# Antibody mutations against a molybdopterin synthase sulfur carrier subunit

The starting design was an antibody Fv that laid its heavy-chain CDR3 across the sulfur carrier subunit of bacterial molybdopterin synthase. Every gain, loss and neutral effect reported here is a computational estimate, as is every structure.

Target sequence: MHVTVRLFARLRELTGAAELTRELPDGATVGAAWESLARDFPSLTAYTASVSCAVNEEYSRPSHRLEDGDEIAFLPPVSGG

Starting design: VH: QVQLVQSGAEVKKPGSSVKVSCKASGGRFRSYLISWVRQAPGQGLEWMGWIVARFGKTNYAQKFQGRVIITADESSNTAYMELNSLKSEDTAVYYCAKYWVVRGGGGILILIYDDLIWGQGTMVTVSS VL: DIVLTQTPLSLPVSLGDQASISCRSSQSLLDSDGNNNLHWYLQKPGQSPKLLIYKASNRASGVPDRFSGSGSGTDFTLKISRVEAEDLGVYFCSQIDEDLRQTFGAGTKLELK

Co-folded model of the target and the binder:
């Protein structure tokens, strides 16, 4: 399945991209999408415990299961950043 | 990158209305909160209100309640601010600004500040 | 409404100076998540405002590290470690509350002596 990943703030800087298309196995979770992204951009790994997620403009947990065409936003922490 | 392009300058008579447009380039317009802020010549910034494009939810500053109507049209990626019963003190530059917005638990709206973009501004002159 | 008071209203500087601008809020801007909902904008002559600092101390993308924000509760400060010509303009503090209602300070004009 294909999903769109939108990156903000420091995450956008670390990847050089505001938006990426990702191919994931069917049934992948938001957390799996993050891990796939962190493999391509290892500097993201430092944010794994603190990053917030939204799917289609709704705040979501890493365990949320994705569907084809979903948009995922990864949001770095606001304070302590 | 998203850009906000506003309609052109307007000259209005007292007692009339003005409707300023704010068109967002591309992206997911439904994800935006569009805020309207004005600035009278030589003065500071004054928040007027906002709309969440996805829901059509609005919130207006008390000073403008009853005179301002903010709307959004997802099909054209455009927000509008209409100010009626214009007075000379409404002479100002009118800005739109967008935030990316998500809905959290309990329906709470959360703004993303890093993606804040301002339109170029629209001068509205109210003169007799 | 939450009132924001900026001082000074005019700040004459020489290039290379450190500049410091204060914003005081009529009530605490610290929310239940531990965030201070105070933001800083720069408006250069003839331009739209631009976000510099959000939530007291977080630099917006592309903002040089000579800009720093600090403070908590009711008292906030924006500092510029070495003023450059491109930093001249009017600085506004702003707050956005839990209902997303916004107010602004009156502005501080940073200008050459």
């Amino acid at each position: 399945m294909h999903v769109t990943v939108r990156l903000f703030a420091r995450l956008r800087e670390l990847t050089g991209a505001a938006e990426l298309t990702r191919e994931l196995p069917d049934g992948a979770t938001v957390g799996a999408a993050w891990e796939s992204l962190a493999r391509d951009f290892p500097s993201l790994t430092a944010y794994t415990a603190s990053v917030s997620c939204a799917v289609n403009e709704e705040y979501s947990r890493p365990s949320h299961r994705l569907e084809d065409g979903d948009e995922i936003a990864f949001l770095p922490p606001v304070s302590g950043g | 990158q998203v850009q906000l392009v506003q309609s052109g300058a307007e000259v209005k008579k007292p007692g009339s209305s003005v409707k300023v447009s704010c068109k967002a380039s591309g992206g997911r317009f439904r994800s935006y909160l569009i805020s309207w802020v004005r600035q009278a010549p030589g003065q500071g910034l004054e928040w007027m209100g906002w709309i969440v494009a996805r829901f059509g939810k609005t919130n207006y500053a008390q000073k403008f309640q009853g005179r301002v109507i903010i709307t959004a049209d997802e099909s054209s990626n455009t927000a509008y601010m209409e100010l009626n019963s214009l007075k000379s003190e409404d002479t100002a530059v009118y800005y739109c600004a967008k935030y990316w917005v998500v809905r959290g638990g309990g329906g709470i709206l959360i703004l993303i500040y890093d993606d804040l973009i301002w339109g170029q501004g629209t001068m509205v002159t109210v003169s007799s | 409404d939450i009132v924001l008071t900026q001082t000074p209203l005019s700040l004459p500087v020489s290039l290379g100076d450190q500049a410091s601008i204060s914003c005081r809020s009529s009530q605490s801007l610290l929310d239940s998540d531990g965030n201070n909902n105070l933001h800083w904008y720069l408006q250069k002559p003839g331009q739209s405002p631009k976000l510099l600092i959000y939530k007291a101390s977080n630099r917006a993308s592309g903002v040089p590290d000579r800009f720093s924000g600090s403070g908590s509760g009711t008292d906030f400060t924006l500092k510029i470690s070495r003023v450059e010509a491109e930093d001249l303009g009017v600085y506004f503090c702003s707050q956005i509350d839990e209902d997303l209602r916004q107010t602004f300070g009156a502005g501080t004009k940073l200008e050459l002596k």

Heavy- and light-chain residues carry the prefixes H: and L:, and target residues have no prefix. Numbering is sequential along each chain and follows no antibody scheme.

CDR-H3 covered a hydrophobic strand surface made of Phe8, Ala54, Ala73 and Leu75, reached Ala9 and Arg12, and paired its backbone with Glu57 and Tyr59. Arginines from the heavy-chain loops met the acidic Glu57, Glu58 and Glu71. The light chain rested against Val78, near the target's C-terminus.

## Design 1

The mutation was H:tryptophan 100 to phenylalanine, at a CDR-H3 residue lying against Arg6, Phe8 and Ala73. With it, the interface was predicted to become stronger, and this design became the current lead. The smaller ring kept the same partners, while H:Arg28 gained a hydrogen bond to Asn56. The site seemed not to need the full bulk of an indole.

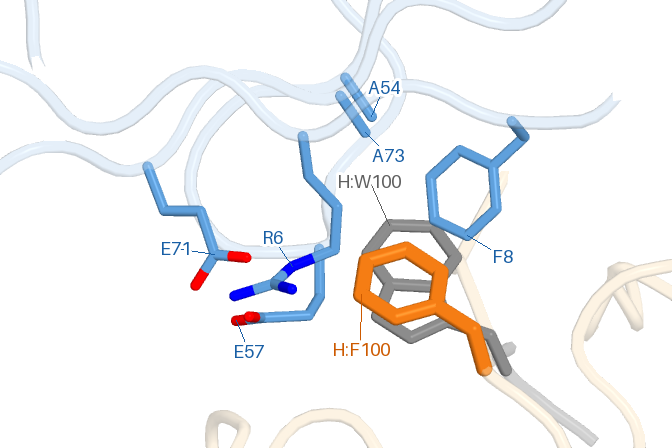
H:tryptophan 100 to phenylalanine near Arg6, Phe8 and Ala73, with the old side chain in gray, the new one in orange and target residues in blue. Dashes in these pictures mark polar contacts in a single prediction; the discussion ignores those that don't recur across predictions.

## Design 2

H:isoleucine 112 to aspartate replaced a CDR-H3 side chain nestled against Phe8 and Leu75. The prediction marked this as probably a far worse binder, and the lead stood. The complex could not be modelled reliably. A carboxylate would likely pay heavily for shedding its water against such a nonpolar surface.

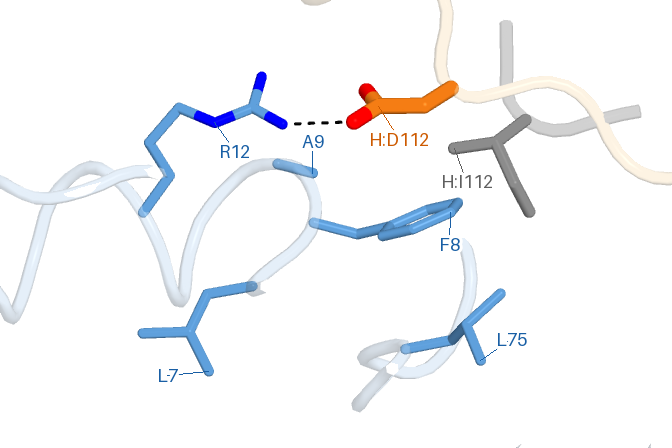
H:isoleucine 112 to aspartate near Phe8 and Leu75.

## Design 3

This design combined H:phenylalanine 55 to isoleucine, H:aspartate 114 to histidine and L:serine 57 to leucine. H:Phe55 had no consistent contact, H:Asp114 sat against Ala9 and hydrogen-bonded to its backbone, and L:Ser57 grazed Ser79 and Gly80. The mutations severely undermined the predicted interaction and were dropped.

H:Ile55 stayed off the target and L:Leu57 leaned on Gly80. H:His114 touched Phe8 and Ala9 without the backbone bond, and H:Arg28 lost its salt bridge to Glu57. The missing backbone bond was a plausible cause, though the mutations could not be separated.

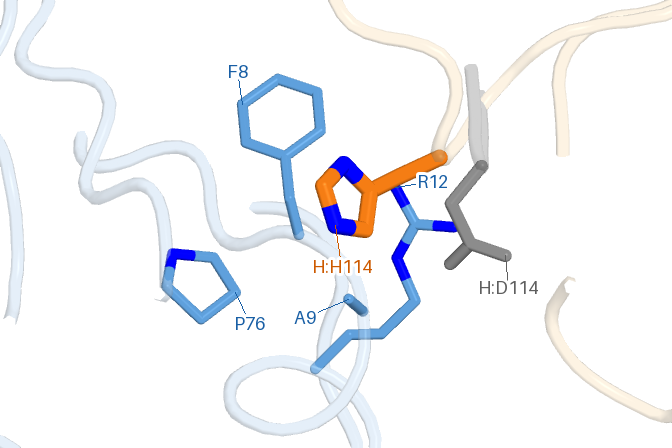
H:aspartate 114 to histidine near Phe8, Ala9 and Arg12.

## Design 4

The mutations were H:arginine 28 to asparagine, H:isoleucine 112 to tryptophan and L:serine 61 to histidine. H:Arg28 had bonded to Asn56 and formed salt bridges with Glu57 and Glu71, H:Ile112 had covered Phe8 and Leu75, and L:Ser61 had brushed Glu13. Under these changes the interface was expected to be much weaker, so none was kept. No dependable binding geometry emerged. Either the lost charge or crowding by the tryptophan could have contributed.

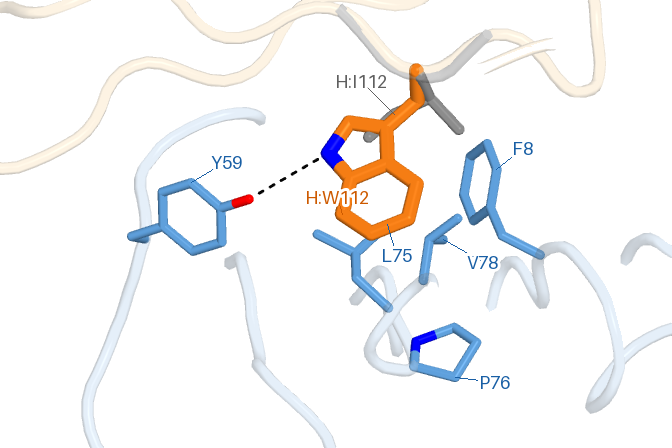
H:isoleucine 112 to tryptophan near Phe8, Tyr59 and Leu75.

## Design 5

L:asparagine 58 to threonine altered a CDR-L2 residue that touched Val78 and hydrogen-bonded to Ser79, including its backbone. The computed verdict was a probably neutral change, and the lead kept its asparagine. Threonine simply rested on Ser79. Hydrogen bonds to this presumably flexible tail may have been worth little more than bonds to water.

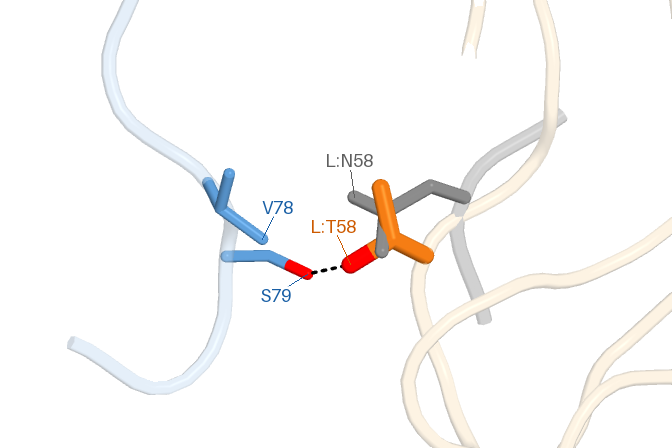
L:asparagine 58 to threonine near Val78 and Ser79.

## Design 6

H:arginine 103 to histidine changed the CDR-H3 residue whose backbone paired with Glu57 and Tyr59 and whose side chain formed a salt bridge with Glu58. The mutation weakened the modelled interaction and was set aside. Histidine preserved the backbone pairing and lay against Glu57, but the salt bridge disappeared and H:Arg54 lost some of its hold nearby. A short, mostly neutral ring was probably a poor substitute for a long cation.

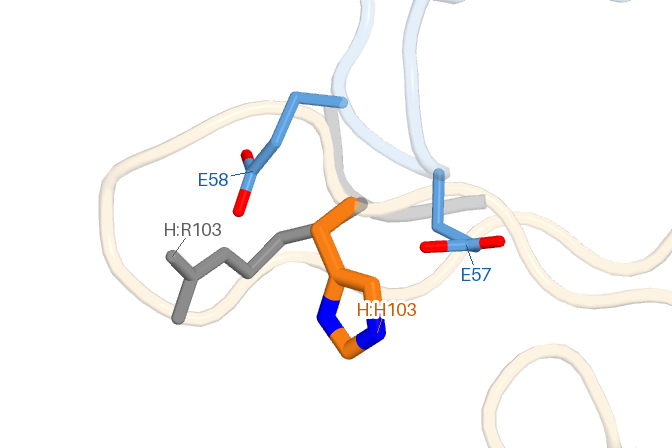
H:arginine 103 to histidine near Glu57 and Glu58.

## Design 7

H:aspartate 114 to asparagine removed the charge from the residue bonded to the Ala9 backbone while preserving its size. The interface was predicted to become far weaker, leaving the lead unchanged. Like histidine earlier, asparagine touched Phe8 and Ala9 but lacked the backbone bond. This suggested a need for the carboxylate itself, a strong hydrogen-bond acceptor that would also complement nearby Arg12.

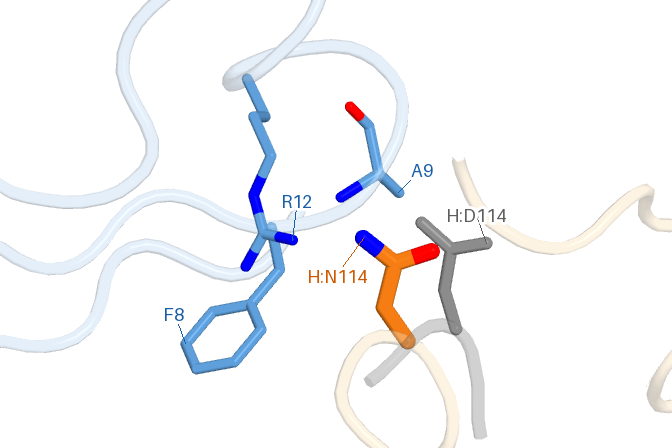
H:aspartate 114 to asparagine near Phe8, Ala9 and Arg12.

## Design 8

H:isoleucine 108 to glutamate, H:aspartate 115 to glutamine and L:aspartate 33 to asparagine were made together. Only H:Asp115 had engaged the target consistently, lying on Phe8 and forming a salt bridge with Arg12. The combination was judged in the model to be probably a better binder, and it became the current lead.

H:Gln115 lay against Arg12, while the other new residues stayed clear of the target. H:Asp114 gained contact with Phe8, and H:Arg54 shifted toward Asn56 and a salt bridge with Glu57. The original bridge to Arg12 appeared dispensable, but no single mutation could be credited.

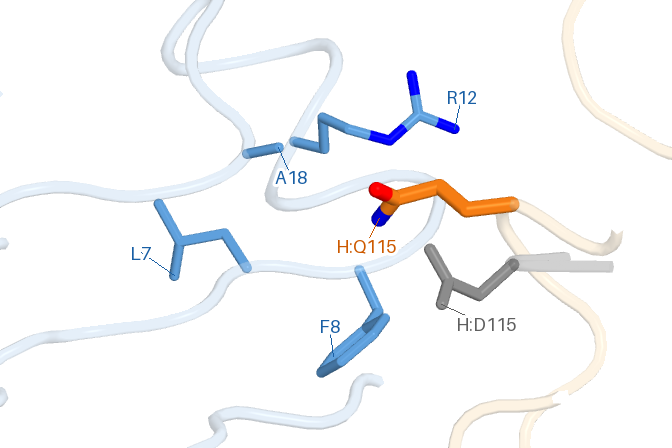
H:aspartate 115 to glutamine near Leu7, Phe8 and Arg12.

## Design 9

This design paired H:phenylalanine 100 to tyrosine with H:glycine 105 to proline. The phenylalanine had been touching Arg6 and Phe8, and the glycine had only skimmed Tyr59. Together they reinforced the predicted interaction, and both entered the lead.

H:Tyr100 also reached Ala73 and hydrogen-bonded to Glu71, while H:Pro105 settled against Tyr59. The hydroxyl plausibly suited the polar rim of the hydrophobic patch, and proline may have stiffened the loop. Their separate shares remained unknown.

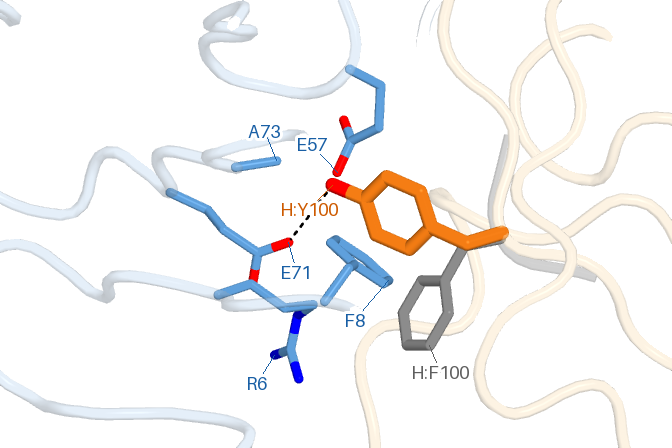
H:phenylalanine 100 to tyrosine near Arg6, Phe8, Glu71 and Ala73.

## Design 10

H:leucine 111 to methionine changed a CDR-H3 residue with no lasting target contact. Under this mutation the computed interface became weaker, and leucine was retained. Methionine did not engage the target either, yet H:Arg28 and H:Arg30 lost contacts with Glu57. Nothing at the mutated position explained this, although a change in loop shape was possible.

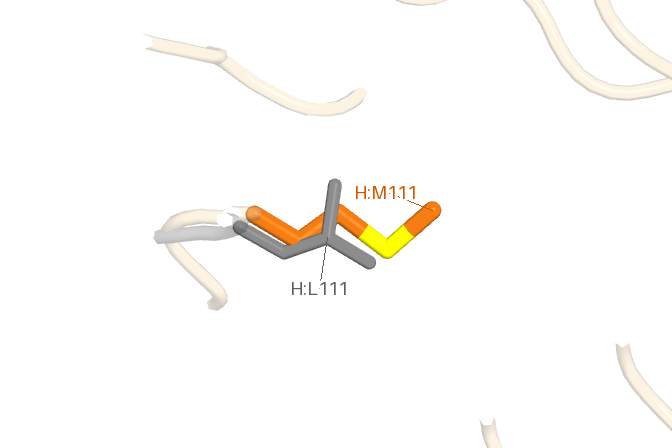
H:leucine 111 to methionine, with no target residue close enough to be drawn.

## Design 11

The mutations were H:arginine 103 to tyrosine, H:isoleucine 110 to glutamine and L:serine 61 to glutamine. H:Arg103 had held Glu58 and paired with the neighboring backbone, H:Ile110 had no regular partner, and L:Ser61 was by now hydrogen-bonded to Arg12. The prediction pointed to a probably worse binder, and the set was discarded.

H:Gln110 bonded to Tyr59, and L:Gln61 kept the bond to Arg12. H:Tyr103, like histidine before it, preserved the backbone pairing but gave up Glu58, while H:Arg28 lost its bridge to Glu71. The new contacts may not have repaid the lost charge pairs.

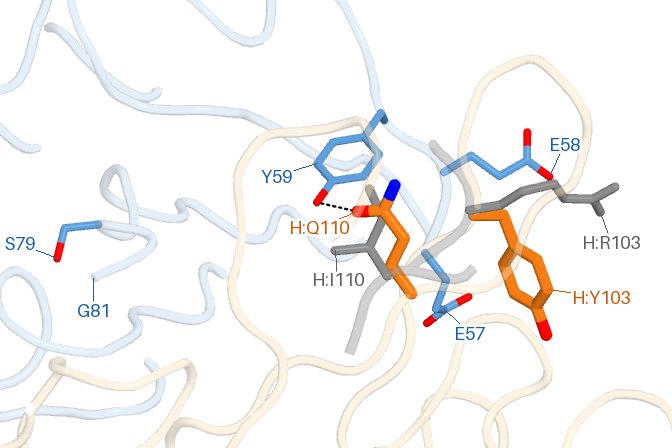
H:arginine 103 to tyrosine and H:isoleucine 110 to glutamine near Glu57, Glu58 and Tyr59.

## Design 12

H:tyrosine 100 to tryptophan accompanied H:isoleucine 112 to aspartate. The tyrosine had covered Arg6, Phe8 and Ala73 and bonded to Glu71, and the isoleucine had spanned Phe8 and Leu75. The pair badly undermined the modelled interaction and was not adopted. Tryptophan kept the packing without the Glu71 bond, and aspartate touched Phe8 but not Leu75. Given its earlier effect alone, the aspartate was the likelier main cause.

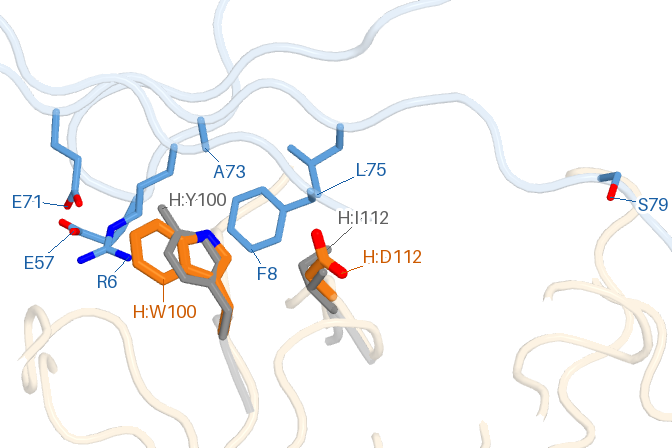
H:tyrosine 100 to tryptophan and H:isoleucine 112 to aspartate near Phe8, Glu71, Ala73 and Leu75.

## Design 13

H:glycine 104 to threonine added a side chain where CDR-H3 passed lightly over Tyr59. The interface was predicted to become much weaker, so glycine stayed. Threonine pressed against Tyr59, but H:Arg28 lost its Glu71 salt bridge and, along with H:Arg30, its packing on Glu57. A branched residue between H:Arg103 and H:Pro105 may have resisted a backbone shape that glycine adopted easily.

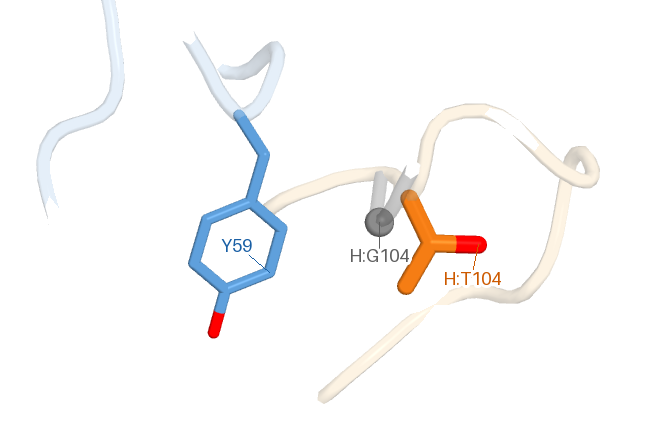
H:glycine 104 to threonine beside Tyr59.

## Design 14

H:arginine 54 to asparagine shortened a CDR-H2 residue that formed salt bridges with Glu57 and Glu58 and bonded to the Asn56 backbone. The computed result was probably a far worse binder, and the lead was unchanged. Asparagine scarcely reached Glu57, and H:Ser31 lost its hydrogen bond there. The acidic loop seemed to favor arginine's length and positive charge.

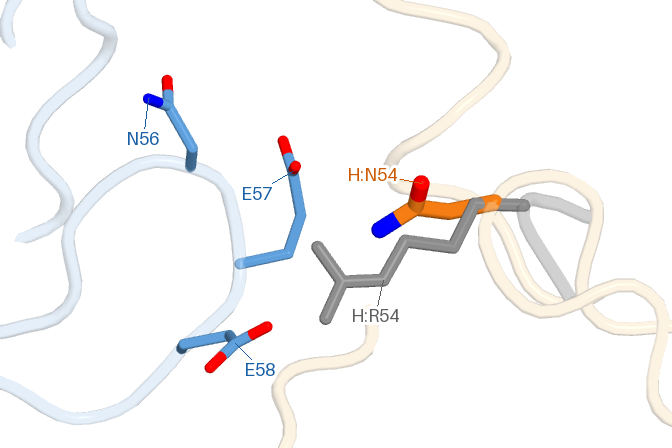
H:arginine 54 to asparagine near Asn56, Glu57 and Glu58.

## Design 15

H:valine 102 to proline replaced a CDR-H3 residue resting on Ala54 and Glu57. The mutation reinforced the predicted interaction and was carried forward. Proline lay against Glu57 and Tyr59, and H:Gln115 gained a hydrogen bond to the Leu7 backbone, although H:Ser31 and H:Arg54 lost bonds elsewhere. The ring may have held the adjacent H:Arg103 in position for its backbone pairing.

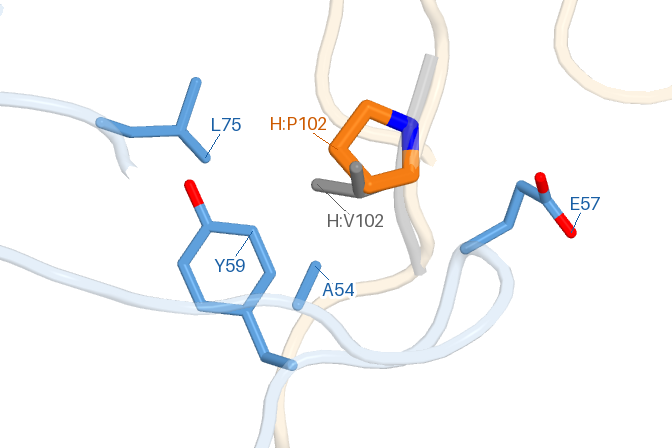
H:valine 102 to proline near Ala54, Glu57 and Tyr59.

## The resulting antibody

Design 15 was the best overall, with a confidently modelled interface and far better predicted binding than the start. It carried H:Tyr100, H:Pro102, H:Pro105, H:Glu108, H:Gln115 and L:Asn33.

Final design: VH: QVQLVQSGAEVKKPGSSVKVSCKASGGRFRSYLISWVRQAPGQGLEWMGWIVARFGKTNYAQKFQGRVIITADESSNTAYMELNSLKSEDTAVYYCAKYYVPRGPGGELILIYDQLIWGQGTMVTVSS VL: DIVLTQTPLSLPVSLGDQASISCRSSQSLLDSNGNNNLHWYLQKPGQSPKLLIYKASNRASGVPDRFSGSGSGTDFTLKISRVEAEDLGVYFCSQIDEDLRQTFGAGTKLELK

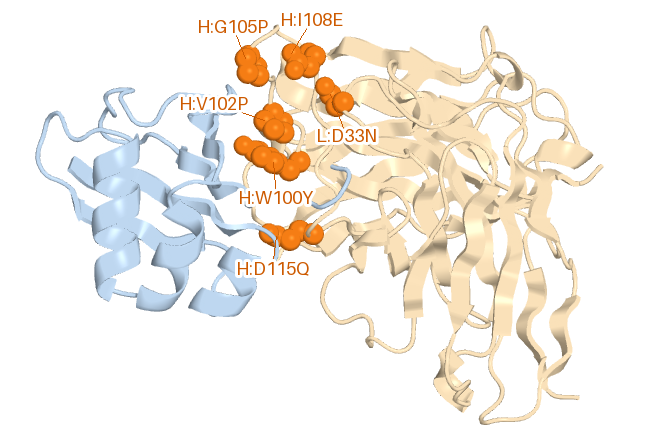
The whole final complex, with the target in pale blue, the binder in pale orange and side chains that differ from the start as orange spheres.

## What the target wants

On the hydrophobic surface around Phe8, the predictions favored an aliphatic H:Ile112 and a single aromatic ring at H:100. Tyrosine served there, although its Glu71 bond was absent from the final model. Next to this patch they favored H:Asp114, which held the Ala9 backbone and ultimately formed a salt bridge with Arg12, while H:115 could be neutral.

Around Glu57 and Glu58 they favored arginine at H:54 and H:103, though H:Arg54 only lay against Glu57 in the final model. H:Arg28 and H:Arg30 supplied further salt bridges but were never changed alone. Near Tyr59, the preferred loop had proline at H:102, glycine at H:104 and, less certainly, proline at H:105. Hydrogen bonds from L:58 to the target's tail appeared to matter little.

The predictions argued against an acid at H:112, a neutral residue at H:114, a branched side chain at H:104 and stripping positive charge from beside the glutamates. Even H:Leu111, which had no steady contact with the target, was better left alone.